# Reading a Nanobody Interface on Ribosomal Protein eL31

The surface covered here is a strand edge beside a helix on an archaeal ribosomal protein, and it is rich in arginine and lysine with isoleucines set between them. A nanobody that settles on it must answer positive charge and cover greasy side chains at once. The target is large ribosomal subunit protein eL31 from the TACK group. A structure prediction model generated every structure and binding outcome described here; none was measured.

Target sequence: MAEERKIFLRLGRIVREKYPRRRRAAGEVRTIRRIVARIMKIDQEKVKIDPLLNEIIWSRGNNPPRRLRISVEYDEEEGLATVKPLFE

Starting nanobody, the first parent sequence: QVQLQESGGGLVQPGGSLRLSCAASGSLSDDHLMGWYRQTPGNQRELVATIYLDIMEMYADSLKGRFTISRENAENTVYLQMNSLKPEDTAIYYCKYDEDAGNPDSDDYWGQGTQVTVSS

A model of the two together, with the target as the first chain:
């Protein structure tokens, strides 16, 4: 039913180039959604960010992680991609 | 028009390593994906790894960290480093160039394939 992909992201430069300091954590979440939607060729509305990943991104206020490891589960029947933190 | 030149396949013993190369030339876009897929007879091509600029690498979960995709800074060449090879990795490996990751109507280009054989 669902396929899982391991994705390694280097977001530090592109988030900090695009978003002012006060909006970087929200900007990183938006950037992850956009990248996943592009790669999976689905609408951004079909990308679901797991609450735990959101907590990790916001854990240091507007100083989000520069590098992330995530897992993306794609449900072909629903056309949905669920994005979770990858703990290995 | 994009041309892909694959190299690096061959015969290797279990536990061995190979490095595949794919050089892209022609009318290359700025916002492309490149990657590796593999295929065994009677089956569909399956994702091995994809790389997007300097910001993202994606792998099929089944590889368990044995394969690494990378790119050459000054050239449109991607590499697949394959370590700890197993007989089940035997397949034809194809390089793919996805001209515009954000456009589902964009053209995909495929290489001719390079055979990787892992014999016990």

In the starting model, CDR2 runs along the target's strand. Binder residues Ile55, Glu57 and Tyr59 pair backbone to backbone with target Arg10, Phe8 and Lys6. Binder Met56 and Met58 reach the target's Ile7 and Ile39. Acidic binder residues face target bases: Asp31 and Asp100 pair with Arg38, Asp54 with Arg13, Glu57 with Arg10, Asp61 with Lys6 and Asp98 with Lys41. Each mutant below is compared with the parent sequence of the moment.

## Y52R and Y59F

The double swap Y52R and Y59F is predicted to weaken binding greatly. In the parent sequence, CDR2 residue Tyr52 hydrogen-bonds to target Arg38, while Tyr59 pairs with Lys6 through its backbone and covers Phe8. The mutant has no dependable pose, so its contacts cannot be read. A likely factor is the positive charge of Arg52 arriving near Arg38. The parent sequence stays.

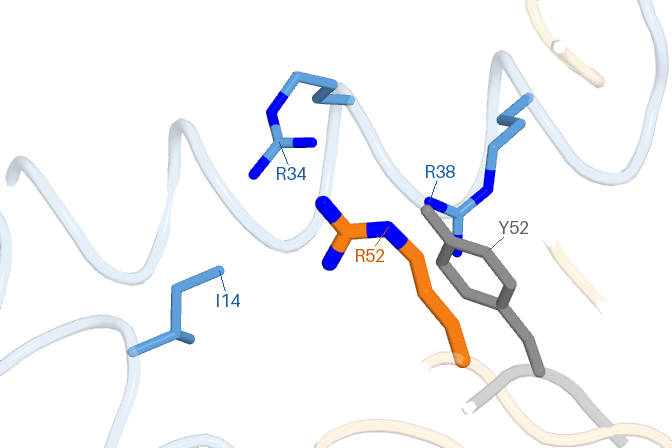
Close-up of Y52R, with the old side chain in gray, the new one in orange and target residues Ile14, Arg34 and Arg38 in blue. These views use one predicted model apiece and draw its polar contacts as dashes; the description keeps to bonds found in a majority of the models.

## M58V and A101F

Consequence of M58V with A101F: weakened binding, by prediction. CDR2 residue 58 still rests on the target's Arg5 and Ile7 but loses Ile39, perhaps because valine is smaller than methionine. In CDR3, Phe101 gains contact with target Arg38 and Ile39 and a backbone hydrogen bond to Arg38, where Ala101 had only grazed the helix. Binder Asp98 loses its salt bridge with Lys41. The parent sequence is unchanged.

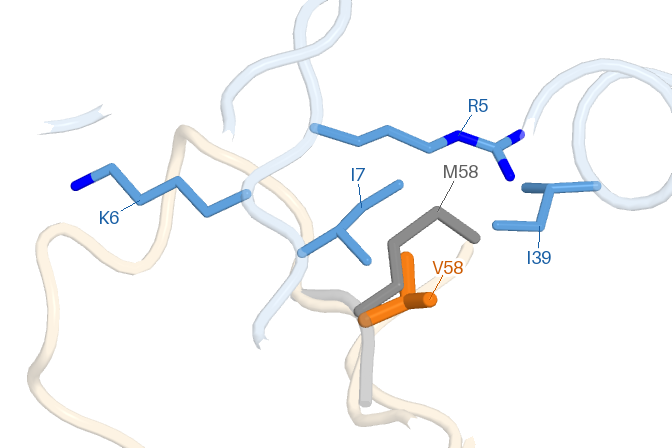
Close-up of M58V beside target residues Arg5, Lys6, Ile7 and Ile39.

## D54E and G102H

If you make D54E and G102H in this binder, predicted binding to the target goes down. CDR2 residue Asp54 holds target Arg13 in a salt bridge; Glu54 loses it and offers a backbone hydrogen bond to Arg10 instead. In CDR3, His102 stays as marginal to Arg38 as Gly102 was, though binder Tyr52 now leans on Arg38. The lost ion pair may matter most, which would mean that the right charge on a longer side chain is not enough. Neither swap is kept.

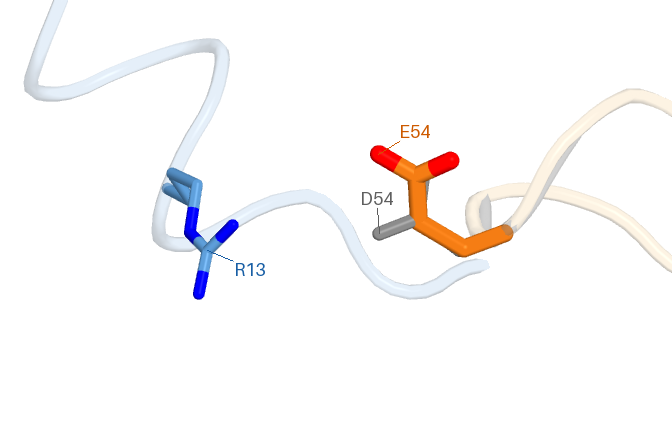
Close-up of D54E beside target residue Arg13.

## D31N and D54N

Together, D31N and D54N are strongly unfavorable for binding in the prediction. Both swaps turn an acid into a neutral amide. CDR1 residue 31 gives up its salt bridge with target Arg38, and CDR2 residue 54 gives up the one with Arg13. New backbone hydrogen bonds, from Asn54 to Arg10 and from binder Gly102 to Arg38, do not make up the difference. Lost negative charge on a basic surface is the probable reason. The parent sequence stands.

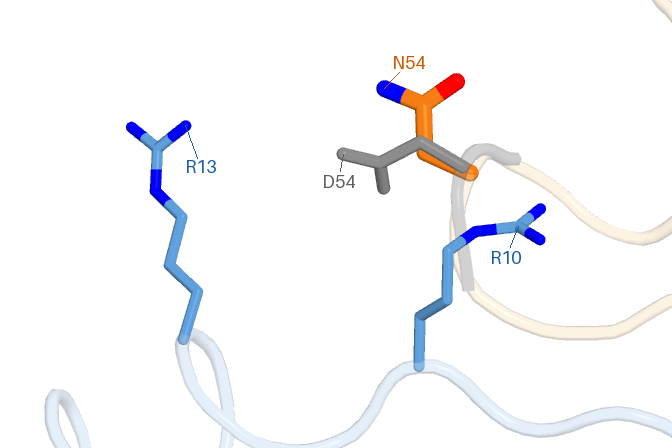
Close-up of D54N beside target residues Arg10 and Arg13.

## P104I

Variant P104I is annotated as affinity-preserving, a computed result. CDR3 residue Pro104 lies at the margin of the interface, close to target Lys41. Ile104 makes fuller contact with that lysine, and binder Tyr52 also comes to rest on Arg38. An isoleucine against a charged, mobile side chain probably adds little. The swap is not carried forward.

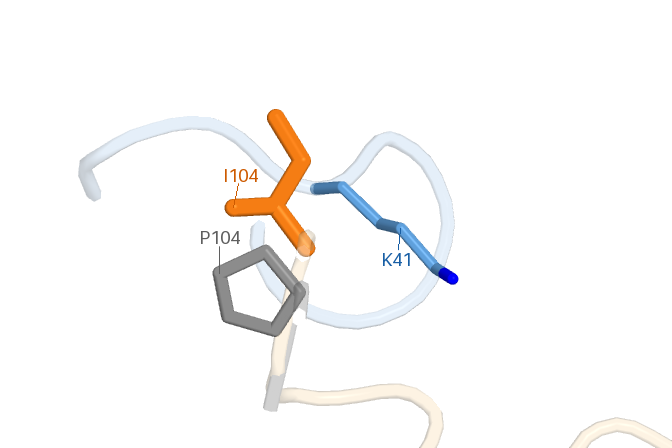
Close-up of P104I beside target residue Lys41.

## D98E and A101F

The pair D98E and A101F is predicted to improve binding. Both residues lie in CDR3. Glu98 keeps the salt bridge that Asp98 made with target Lys41. Phe101 covers Arg38 and Ile39 and adds a backbone hydrogen bond to Arg38, contacts that it also made alongside M58V. Here Met58 is intact and the Lys41 salt bridge survives, which may be why the aromatic ring now pays off, though neither swap is tested alone. Both are carried into the new parent sequence.

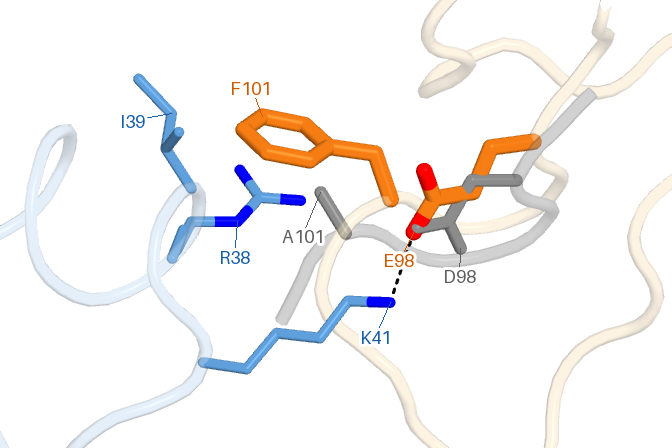
Close-up of A101F and D98E beside target residues Arg38, Ile39 and Lys41.

## D54S, I55V and Y59F

Consequence of D54S, I55V and Y59F: much weakened binding, as modelled. All three sit in CDR2. In the parent sequence, Asp54 bridges to target Arg13, Ile55 pairs with Arg10 and covers Ile14, and Tyr59 pairs with Lys6 and covers Phe8. No reliable pose emerges for the mutant. Serine cannot replace the charge of Asp54, a plausible part of the loss, but the three effects cannot be separated. The parent sequence remains.

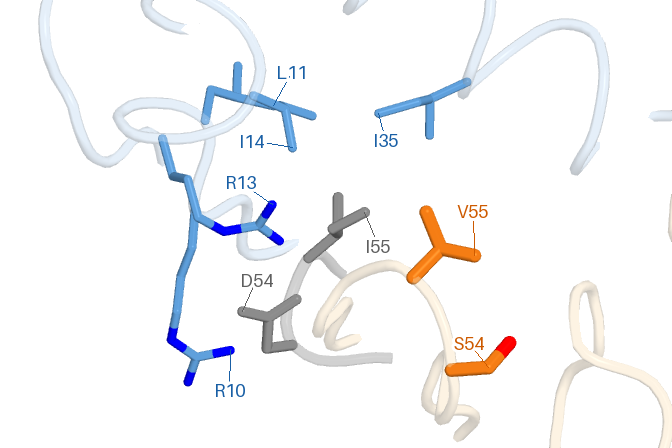
Close-up of I55V and D54S, with the variant laid onto the earlier design's pose, beside target residues Arg10, Leu11, Arg13, Ile14 and Ile35.

## D31Q, I55M and F101Y

If you make D31Q, I55M and F101Y in this binder, predicted binding to the target goes down sharply. Asp31 had a salt bridge with target Arg38, Ile55 covered Ile14, and Phe101 lay over Arg38 and Ile39. The mutant's interface is too uncertain to interpret. Neutral Gln31 cannot form the salt bridge, which may contribute; the shares of the other two swaps are unknown. None is kept.

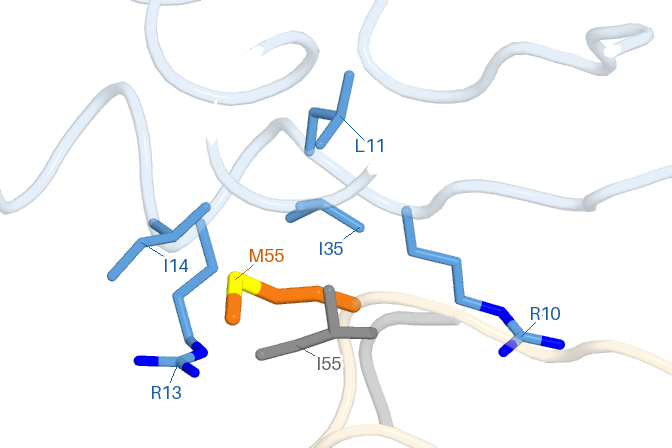
Close-up of I55M beside target residues Arg10, Leu11, Arg13, Ile14 and Ile35.

## M58I, E98V and F101L

The combination M58I, E98V and F101L is computed to be highly unfavorable for binding. Before it, Met58 touches target Arg5, Ile7 and Ile39, Glu98 bridges to Lys41, and Phe101 covers Arg38 and Ile39. Afterwards the model gives no trustworthy placement. Valine has no charge to offer Lys41, and this probably hurts, but the contacts cannot divide the blame among the three swaps. The parent sequence is retained.

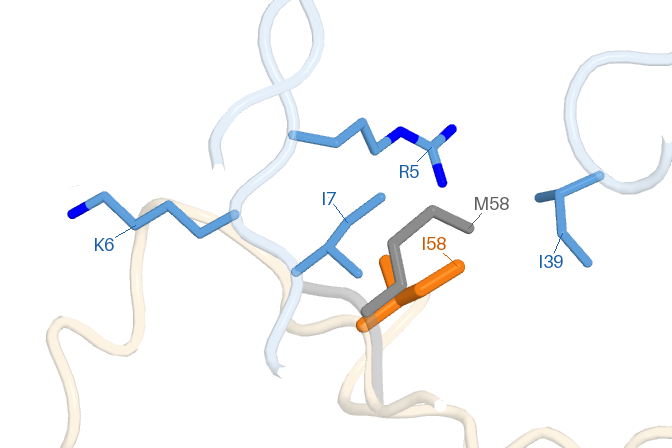
Close-up of M58I beside target residues Arg5, Lys6, Ile7 and Ile39.

## L33Y

Variant L33Y is annotated as strongly affinity-lowering by the prediction. CDR1 residue Leu33 has no steady contact with the target, and Tyr33 only skims Ile39. The damage appears around it: binder Leu47 and Met58 both leave target Arg5, and Met58 also leaves Ile39. New contacts from binder Asp31 to Arg38, Ile55 to Ile35 and Asp100 to Lys41 do not compensate. The larger, more polar side chain probably disturbs its neighbors. Leu33 stays.

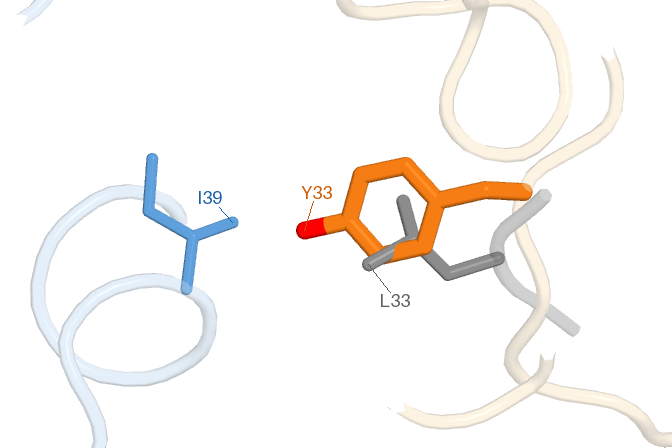
Close-up of L33Y beside target residue Ile39.

## E57F

E57F is predicted to weaken binding greatly. This CDR2 residue keeps its backbone pairing with target Phe8, but the salt bridge between Glu57 and Arg10 gives way to simple contact between Phe57 and the same arginine. Binder Asp61 also loses its contact with Glu4. As the only swap, it makes a clear case: an aromatic ring probably cannot stand in for negative charge here. Glu57 stays.

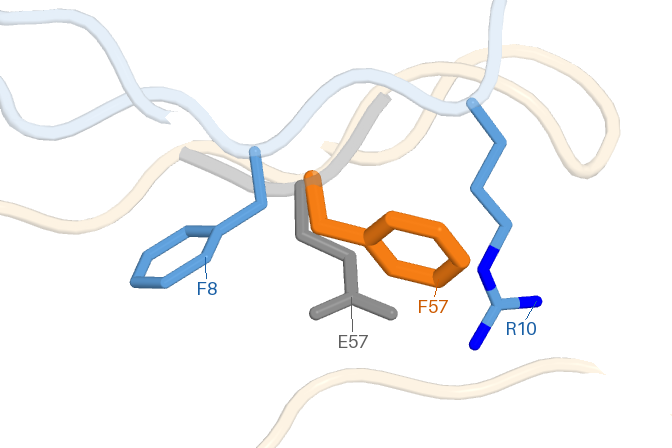
Close-up of E57F beside target residues Phe8 and Arg10.

## D54V, E57N and F101R

Consequence of D54V, E57N and F101R: severely weakened binding, by prediction. Two acids that face target Arg13 and Arg10 become uncharged, and the ring over Arg38 and Ile39 becomes a positive side chain. No settled pose results. The likely theme is charge, with attraction removed at two places and repulsion added at a third, although the swaps are not separated. The parent sequence holds.

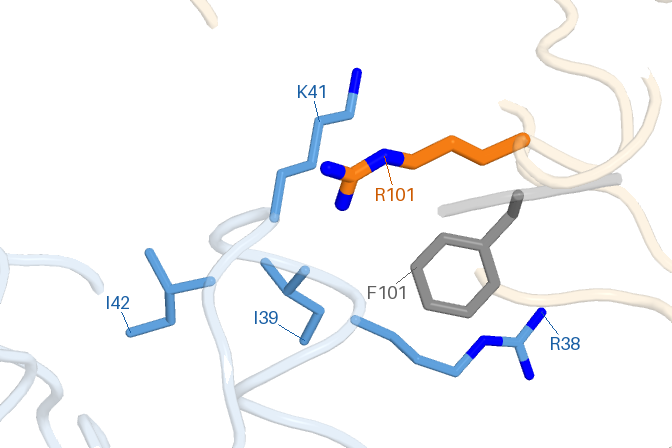
Close-up of F101R, with the variant laid onto the earlier design's pose, beside target residues Arg38, Ile39, Lys41 and Ile42.

## D107P

If you make D107P in this binder, predicted binding to the target goes up. Residue 107, near the end of CDR3, has no steady target contact as aspartate or as proline. Elsewhere, binder Asp100 gains a salt bridge with target Arg38, while binder Lys96 comes close to Lys41, a pairing of like charges. The contacts explain the gain only in part; proline's rigidity may help to shape the loop. The swap joins the parent sequence.

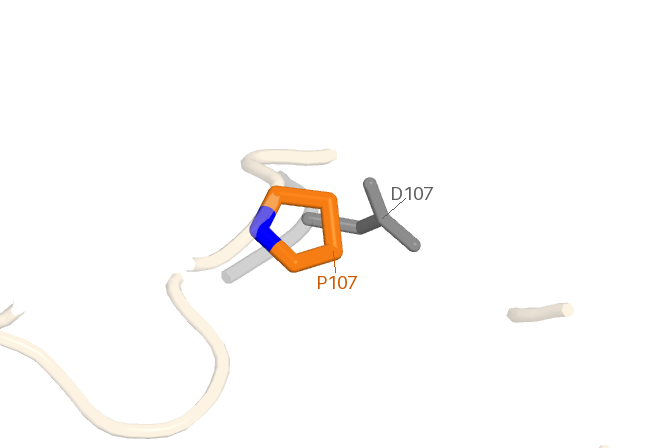
Close-up of D107P, where no target residue is close enough to be drawn.

## D31E, G102W and P104R

Taken together, D31E, G102W and P104R are neutral for binding, according to the model. Glu31 loses the salt bridge that Asp31 made with target Arg38. Trp102 covers Arg34 and Ile35. The Arg104 side chain hydrogen-bonds to the backbone of Lys41 and Ile42 and bridges to Asp43. Binder Tyr52 and Asp100 lose side-chain links to Arg38, while Glu98 gains one. Gains and losses near Arg38 probably offset each other. These swaps are not carried forward.

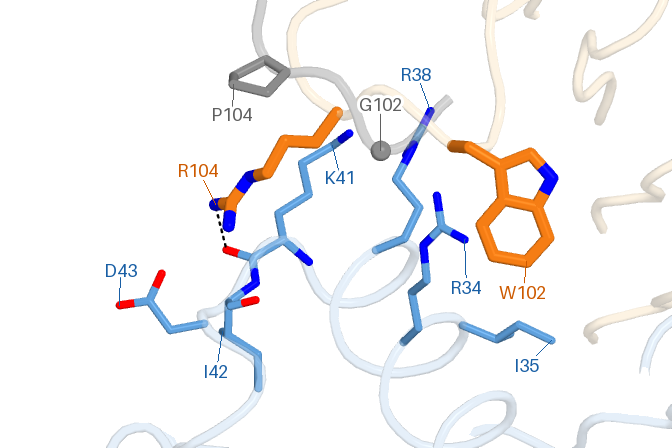
Close-up of P104R and G102W, with the old binder laid onto the new pose, beside target residues Arg34, Ile35, Arg38, Lys41, Ile42 and Asp43.

## M56F, G102W and P104R

Variant M56F, G102W and P104R is annotated as affinity-enhancing, again a prediction. In CDR2, Phe56 keeps Met56's contacts with target Ile7, Leu9 and Ile39 and adds Ile35. In CDR3, Trp102 covers Arg34, Ile35 and Arg38 and adds a backbone hydrogen bond to Arg38, while Arg104 merely nears Lys41 and Asp43. The salt bridges of binder Asp31 and Glu98 and the Tyr52 hydrogen bond disappear. Broader aromatic cover over the isoleucines probably outweighs them. All three swaps enter the parent sequence.

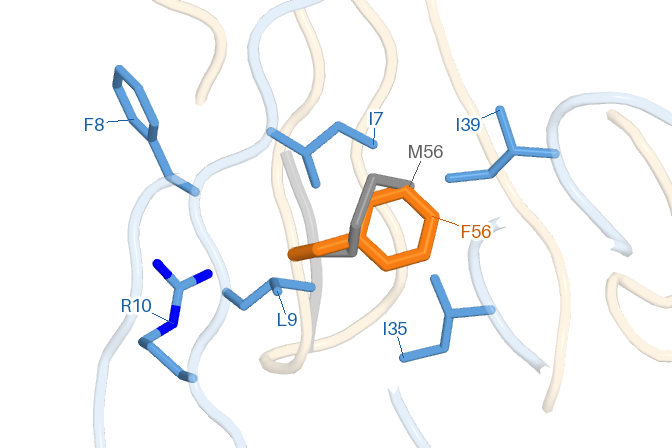
Close-up of M56F beside target residues Ile7, Phe8, Leu9, Arg10, Ile35 and Ile39.

## D54Q, F101D and W102E

The triple swap D54Q, F101D and W102E is predicted to weaken binding greatly. Asp54 had a salt bridge with target Arg13 and a backbone hydrogen bond to Arg10; Phe101 and Trp102 together covered Arg34, Ile35, Arg38 and Ile39. No dependable pose remains. Acids might seem suited to the arginines, but they are poor partners for the isoleucines, a probable reason for the loss. The parent sequence is unchanged.

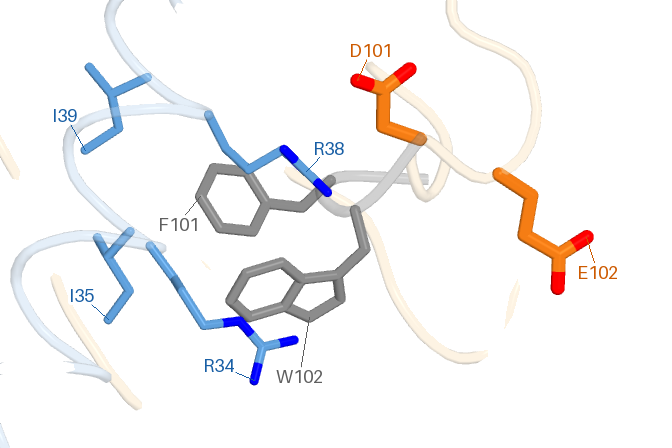
Close-up of F101D and W102E, with the variant laid onto the earlier design's pose, beside target residues Arg34, Ile35, Arg38 and Ile39.

## D54T, F56Y and Y59Q

Consequence of D54T, F56Y and Y59Q: much weakened binding, as computed. Asp54 loses the charge that met target Arg13. Tyr56 brings a polar hydroxyl to the greasy site formed by Ile7, Leu9, Ile35 and Ile39, and Gln59 replaces the ring over Phe8. The pose is too uncertain to show which matters most, though the missing charge is a fair suspect. None of the swaps is kept.

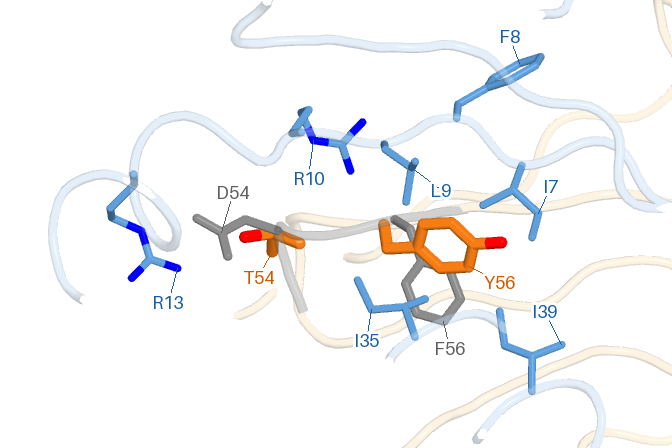
Close-up of F56Y and D54T, with the variant laid onto the earlier design's pose, beside target residues Ile7, Phe8, Leu9, Arg10, Arg13, Ile35 and Ile39.

## F56I, M58W and F101W

If you make F56I, M58W and F101W in this binder, predicted binding to the target drops steeply. All three swaps keep large or greasy side chains, yet the model finds no reliable interface. Phe56 and Phe101 had covered target Ile35 and Ile39, and Met58 had touched Arg5, Ile7 and Ile39. Changed size and shape may upset the fit, but the contacts cannot confirm it. The parent sequence stays.

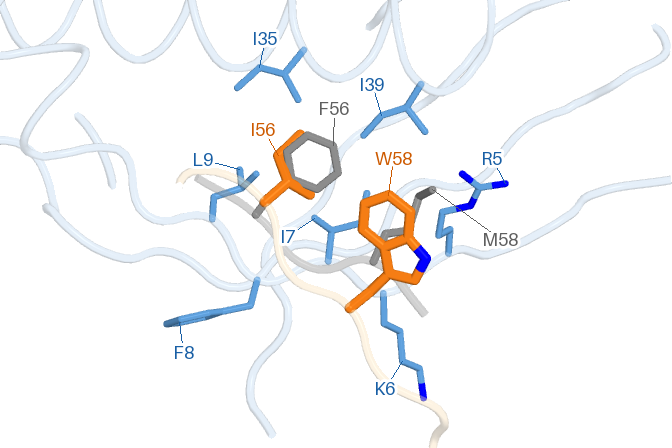
Close-up of F56I and M58W beside target residues Arg5, Lys6, Ile7, Phe8, Leu9, Ile35 and Ile39.

## I55R, E57I and F101M

The trio I55R, E57I and F101M is highly unfavorable for binding in the prediction. Arg55 puts positive charge where Ile55 had covered target Ile14, next to Arg10. Ile57 cannot form Glu57's salt bridge with Arg10, and Met101 replaces the ring over Ile35, Arg38 and Ile39. No trustworthy pose appears. Adverse charge is the likeliest common thread, with individual shares unresolved. The parent sequence is kept.

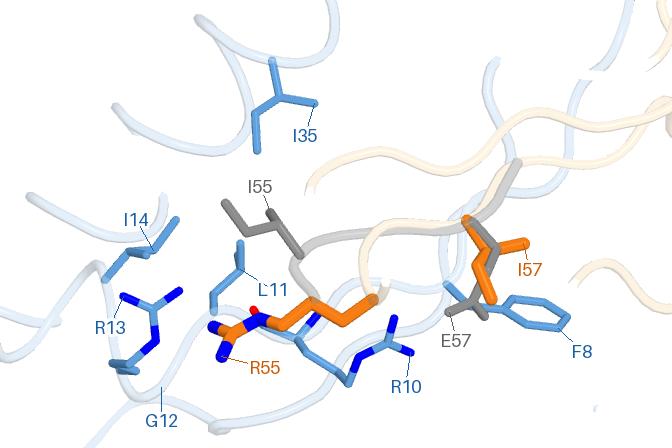
Close-up of I55R and E57I, with the variant laid onto the earlier design's pose, beside target residues Phe8, Arg10, Leu11, Gly12, Arg13, Ile14 and Ile35.

## The overall best sequence

The best design is the parent sequence that carries M56F, D98E, A101F, G102W, P104R and D107P. Its predicted binding is far stronger than that of the starting nanobody, and its modelled interface is confident.

Final nanobody: QVQLQESGGGLVQPGGSLRLSCAASGSLSDDHLMGWYRQTPGNQRELVATIYLDIFEMYADSLKGRFTISRENAENTVYLQMNSLKPEDTAIYYCKYEEDFWNRDSPDYWGQGTQVTVSS

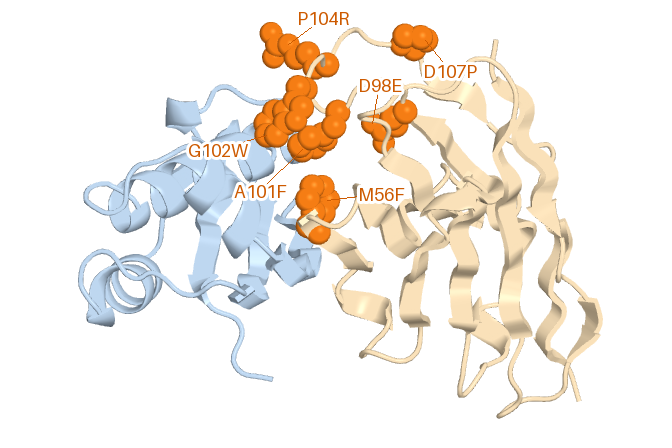
The whole final complex, with the target in pale blue, the binder in pale orange and the side chains that differ from the start as orange spheres.

## What this target wants from a binder

The predictions favor a CDR2 strand that pairs with the target's edge and carries acids at two places. Glu57 should face target Arg10: E57F, tested alone, costs a great deal. Asp54 should face Arg13: every replacement, even glutamate, accompanies a loss, though always with other swaps.

Between and beside those acids, the surface calls for greasy cover. Phenylalanine at 56 suits target Ile7, Leu9, Ile35 and Ile39, and Ile55 and Met58 are best left alone, as each of their replacements appears in a losing mutant. The same holds for Tyr59. In CDR3, Phe101 and Trp102 lie over the helix around Ile35 and Arg38. Their support comes from combinations, so their separate worth is unproven.

Some positions act from a distance. Leu33 is best kept, and proline at 107 helps without touching the target. Position 104 seems tolerant, and the salt bridges of Asp31 and Glu98 are absent from the best model, so they look dispensable there.

The predictions advise against adding positive charge at 52, 55 or 101, where arginine appears only in badly weakened mutants, and against neutralizing the acids at 54 and 57. They also caution against trading the CDR3 aromatics for acids: this surface is basic, but it is greasy too.